Fitting a nanobody to a fungal cofilin

This site on cofilin from Gigasporaceae poses a mixed chemical problem: a largely hydrophobic helical surface lies beside a strand and a polar, charged loop. A binder has to cover the oily side chains while leaving the polar groups with partners, whether protein or water. The binder here is a nanobody, with binding loops CDR1, CDR2 and CDR3.

Target sequence: MYKYILYKFSDDKTHFIIDKAVETTASDENDGTNYKKSYEKFYAEITIKKVPYFAVYDFDYEKLGEGHRKKIIFISWIPANADILNKFLSAASKQILVTKLDVSFQIQGIEAKDIVFETVLDKVRKLK

Starting nanobody: QVQLQESGGGLVQAGSSLRLACAATGSTFIRDFMGWYRQAPGKQRGMVAIISAAGATLYADSVKGRFTISRDNAKNTVYLQMNSLKPEDTATYYCHAWTVVIADPNSNDHAYWGQGTQVTVSS

Every structure and every effect on binding comes from a computer model's assessment of the interface, not from measurement. Numbering is sequential along each chain and follows no antibody scheme. Each round mutates the best binder so far, called the baseline, and cofilin's residues are marked "target".

1. F33→Q and H110→S replace a CDR1 ring lying against target L89 and A92, and a CDR3 histidine hydrogen-bonded to target H15. This form of the binder is predicted to grip the target far less tightly. The model finds no reliable placement for it. Lost hydrophobic cover, the lost hydrogen bond or both could be responsible, and the starting design remains the baseline.

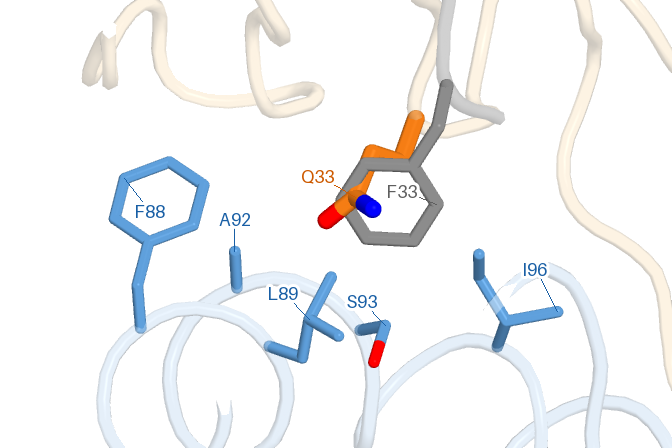
The F33→Q site, with the old side chain in gray, the new in orange, and target F88, L89, A92, S93 and I96 in blue. These views use one predicted model apiece and draw its polar contacts as dashes; the description keeps to bonds found in a majority of the models.

2. A56→R lengthens a small CDR2 residue that touches target F88. The model suggests that this leaves affinity about where it was. The arginine also reaches target A92, but that gain may only offset the cost of restraining a flexible side chain. The baseline stands.

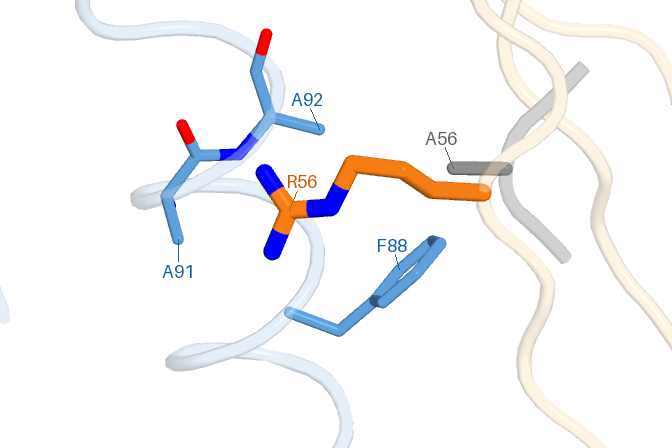
A56→R beside target F88, A91 and A92.

3. A56→R returns at the target F88 contact, with P105→E and A111→S in CDR3. P105 has no stable partner, and A111 grazes target T14. By the model's reckoning, this variant is a stronger binder than the baseline, and it takes over. R56 hydrogen-bonds to the backbone of target A91, and S111 settles against target T14. E105 meets target S10 and D11, bonding to the latter's backbone despite their like charges, while its own backbone bonds to target H15. Since A56→R alone is neutral, the CDR3 mutations probably contribute by engaging the polar loop.

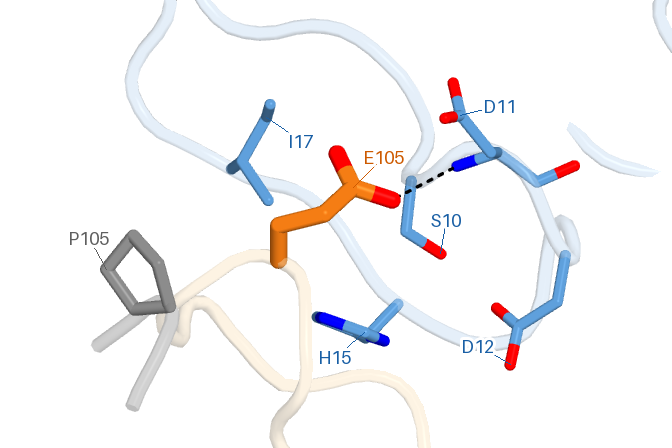
P105→E with target S10, D11, D12, H15 and I17.

4. D32→S shortens a residue resting on target I96, and R56→H replaces the arginine at target F88 and A91. If the binder takes on both, its engagement is predicted to be impaired, so neither is kept. S32 has no lasting contact, H56 retains only target F88, and binder V100 leaves target I96 and L97. Thinner coverage of the helical surface may explain the decline.

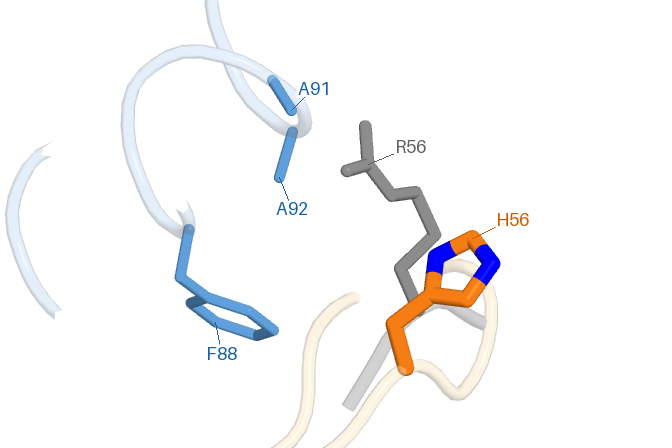
R56→H near target F88, A91 and A92.

5. S52→E changes a CDR2 residue that brushes target A92, and I102→L reshapes a CDR3 residue nestled among target Y7, F16, L97 and L101. According to the prediction, the pair makes the binder little better or worse at holding the target, and the baseline stays. E52 leans on target F88, while L102 meets target Y7, L97 and K100. Leucine plausibly preserves the hydrophobic bulk this patch needs.

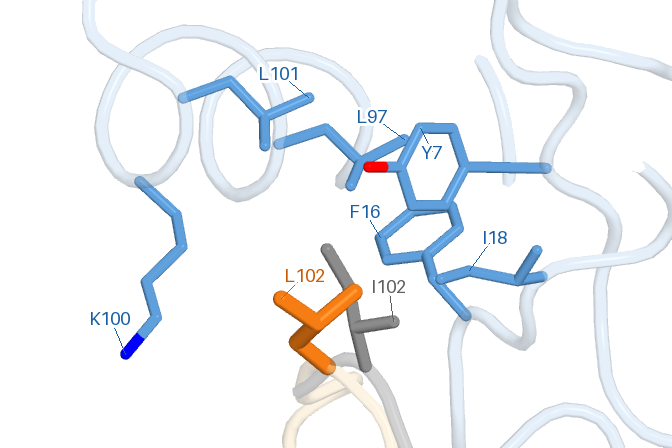
I102→L among target Y7, F16, I18, L97, K100 and L101.

6. I50→F, V100→I and E105→A come together. I50 in CDR2 touches target F88, V100 sits among target F16, S93, I96 and L97, and E105 holds the polar loop. This form is expected to grip far less tightly and is dropped. With no trustworthy complex to inspect, crowding by the larger side chains and loss of the glutamate's contacts are only possibilities.

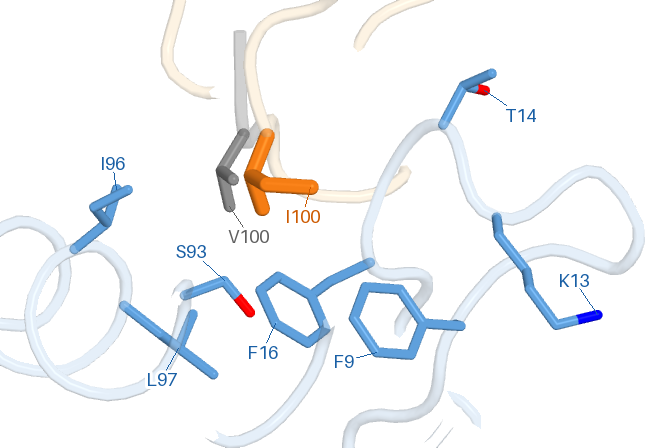
The V100→I site, with target residues including F16, S93, I96 and L97.

7. F33→L, V101→I and E105→Q alter, respectively, the ring on target F88, L89 and A92, a backbone partner of target F16, and the glutamate at target S10 and D11. The model suggests that affinity ends up much lower, so the baseline holds. L33 keeps only target A92, and Q105 leaves the loop for target I17. I101 preserves its backbone bond, making the other two mutations the likelier causes.

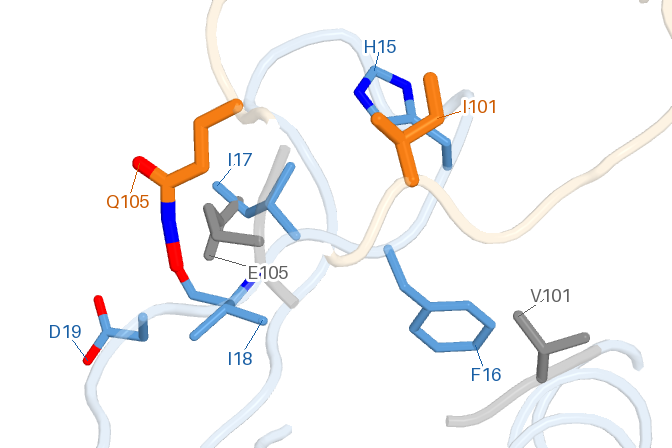
E105→Q and V101→I near target H15, F16, I17, I18 and D19, with the old binder overlaid on the new pose.

8. F29→I changes a CDR1 residue with no persistent target contact. By the model's reckoning, the variant is a stronger binder, and it becomes the baseline. I29 also lacks a steady partner. Elsewhere, binder I50 gains target L89 and binder V100 loses target L97. These contacts do not clearly explain the gain, which may be an indirect effect of loop shape.

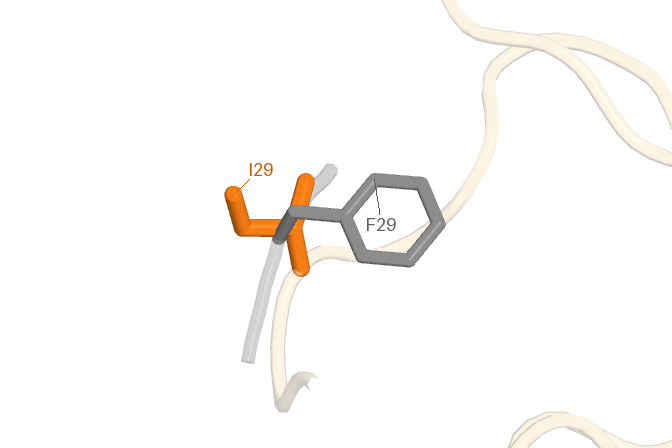
F29→I, with no target residue near enough to draw.

9. T57→S trims a CDR2 residue that skims target F88, and I102→T replaces the isoleucine amid target Y7, F16, L97 and L101. With these mutations, engagement is predicted to be severely impaired, and both are discarded. S57 behaves much as before, but T102 trades its hydrophobic partners for target K100. Threonine is probably too small and polar for that patch.

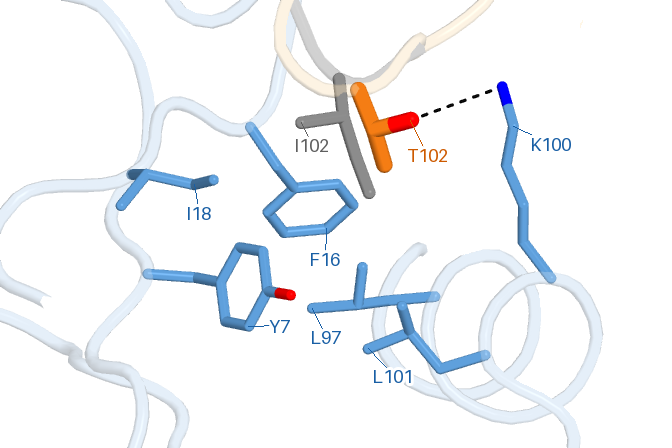
I102→T among target Y7, F16, I18, L97, K100 and L101.

10. I50→S and V100→I alter the residues covering target F88 and L89, and target F16, S93 and I96, respectively. According to the prediction, they make the binder far worse at holding the target, and the baseline stays. No dependable pose emerges. V100→I is shared with round 6, hinting at a tight space, but both rounds also change position 50, so the cause remains open.

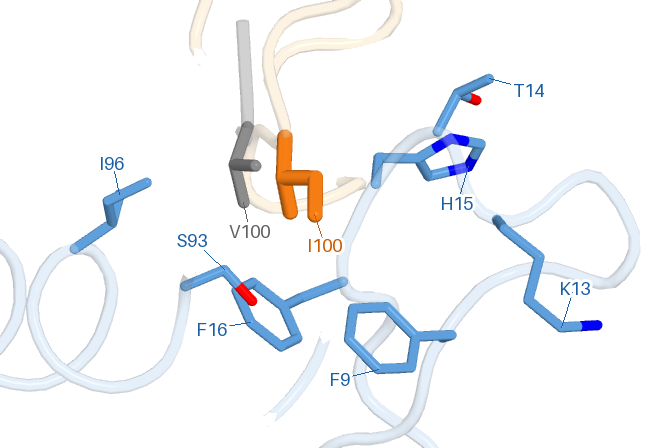
The V100→I site, with target residues including T14, H15, F16, S93 and I96.

11. D32→N, F33→Y and D104→S change the contact with target I96, the ring on target L89 and A92, and a residue whose backbone bonds to target H15. This form is computed to grip less tightly and is set aside. Y33 adds hydrogen bonds to target L89 and S93, yet N32 makes only glancing contact and S104 disengages. The new bonds apparently fail to repay the losses.

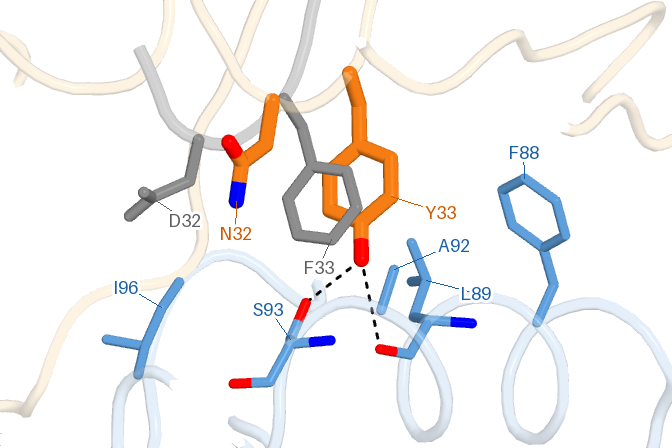
F33→Y and D32→N beside target F88, L89, A92, S93 and I96.

12. I50→Y puts an aromatic ring where isoleucine touches target F88 and L89. The model suggests that this lowers affinity, so isoleucine stays. Y50 lies against target L85 and F88 but misses target L89. A compact aliphatic side chain seems to fit here better than a long ring with a polar tip.

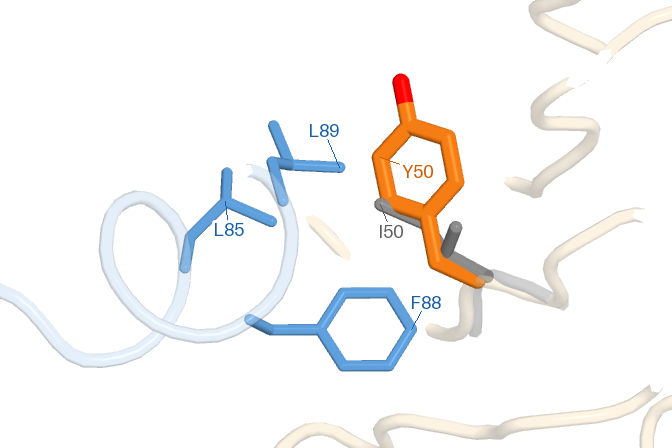
I50→Y beside target L85, F88 and L89.

13. R31→F changes a CDR1 residue without a steady partner, and L58→F enlarges a CDR2 residue on target I84, L85 and F88. By the model's reckoning, this variant binds more strongly, and it becomes the baseline. F31 remains unengaged, F58 keeps the same partners, and the binder's framework M47 now reaches target L85. Binder R56 loses its hydrogen bond, which therefore seems dispensable. A broader ring at 58 may cover the hydrophobic patch better, although an indirect effect of F31 cannot be excluded.

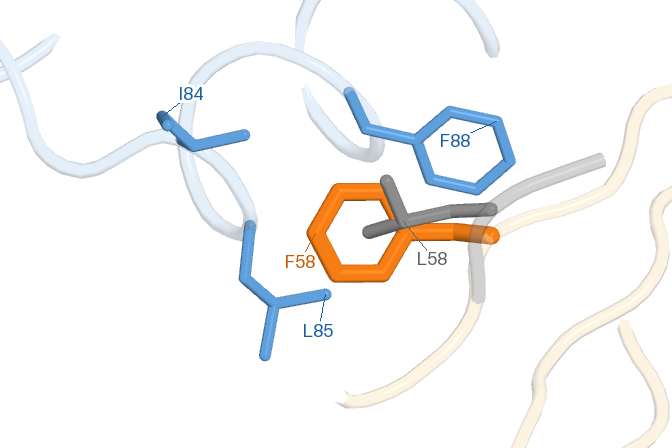
L58→F beside target I84, L85 and F88.

14. F58→Y, I102→D and E105→D alter the ring on target I84, L85 and F88, the isoleucine on target Y7 and L97, and the glutamate at the polar loop. If the binder takes these on, its engagement is expected to be greatly impaired, so none is kept. The pose shifts: Y58 retains its partners, but both new aspartates make only faint contact, and binder V101 loses its backbone bond to target F16. Charge in a hydrophobic patch and shorter reach at 105 probably outweigh a new salt bridge between binder D32 and target K100.

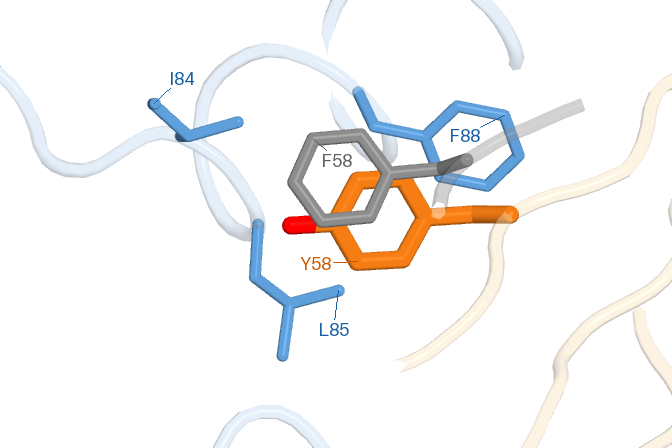
F58→Y beside target I84, L85 and F88.

15. A103→M, D104→Q and H110→S all fall in CDR3. The backbones of A103 and D104 bond to target F16 and H15, respectively, while H110 touches and hydrogen-bonds to target T14 and H15. According to the prediction, the binder becomes far worse at holding the target, and the baseline stands. M103 keeps its backbone bond, but Q104 only grazes target I18, S110 lets go, and binder E105 loses its bond to target D11. A loosened hold on the polar loop is the likely reason.

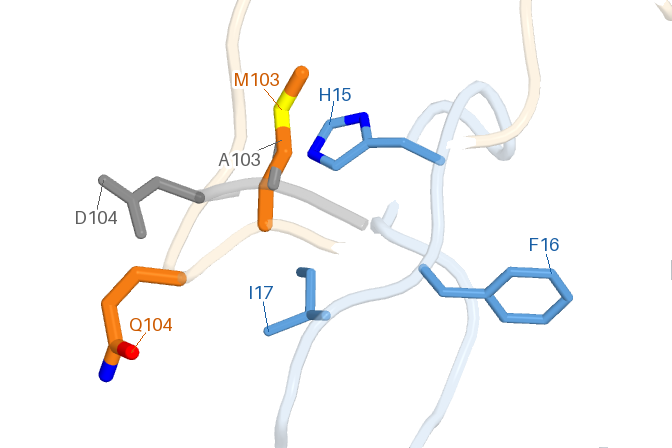
A103→M and D104→Q near target H15, F16 and I17.

The best design is the baseline from round 13, carrying F29→I, R31→F, A56→R, L58→F, P105→E and A111→S. It is predicted to bind far better than the start, with a confidently modelled interface.

Final sequence: QVQLQESGGGLVQAGSSLRLACAATGSTIIFDFMGWYRQAPGKQRGMVAIISAAGRTFYADSVKGRFTISRDNAKNTVYLQMNSLKPEDTATYYCHAWTVVIADENSNDHSYWGQGTQVTVSS

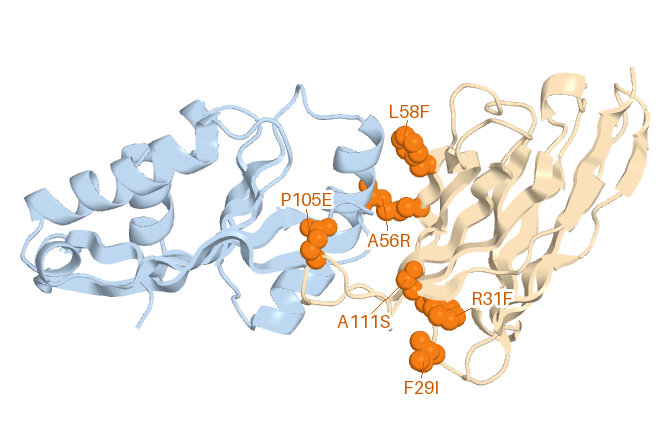
The final complex, with the target in pale blue, the binder in pale orange and side chains that differ from the start as orange spheres.

On the helical surface, the predictions favor well-fitted hydrophobic side chains: binder F33 over target L89 and A92, compact I50 against target L89, and F58 across target I84, L85 and F88. In CDR3 they favor keeping V100 among target F16, S93 and I96, and isoleucine or perhaps leucine at 102 against target Y7 and L97. I29 helps without direct contact.

Along the strand and loop, they favor hydrogen bonds. The backbones of binder V101 and A103 pair with target F16, D104 and H110 engage target H15, and E105 reaches the backbone of target D11.

They argue against tyrosine at 50 and, less directly because these mutations come in groups, against polar or charged residues at 102, extra bulk at 100, and replacing F33, E105 or H110. An added hydrogen bond or salt bridge is unlikely to help if existing packing is given up with it.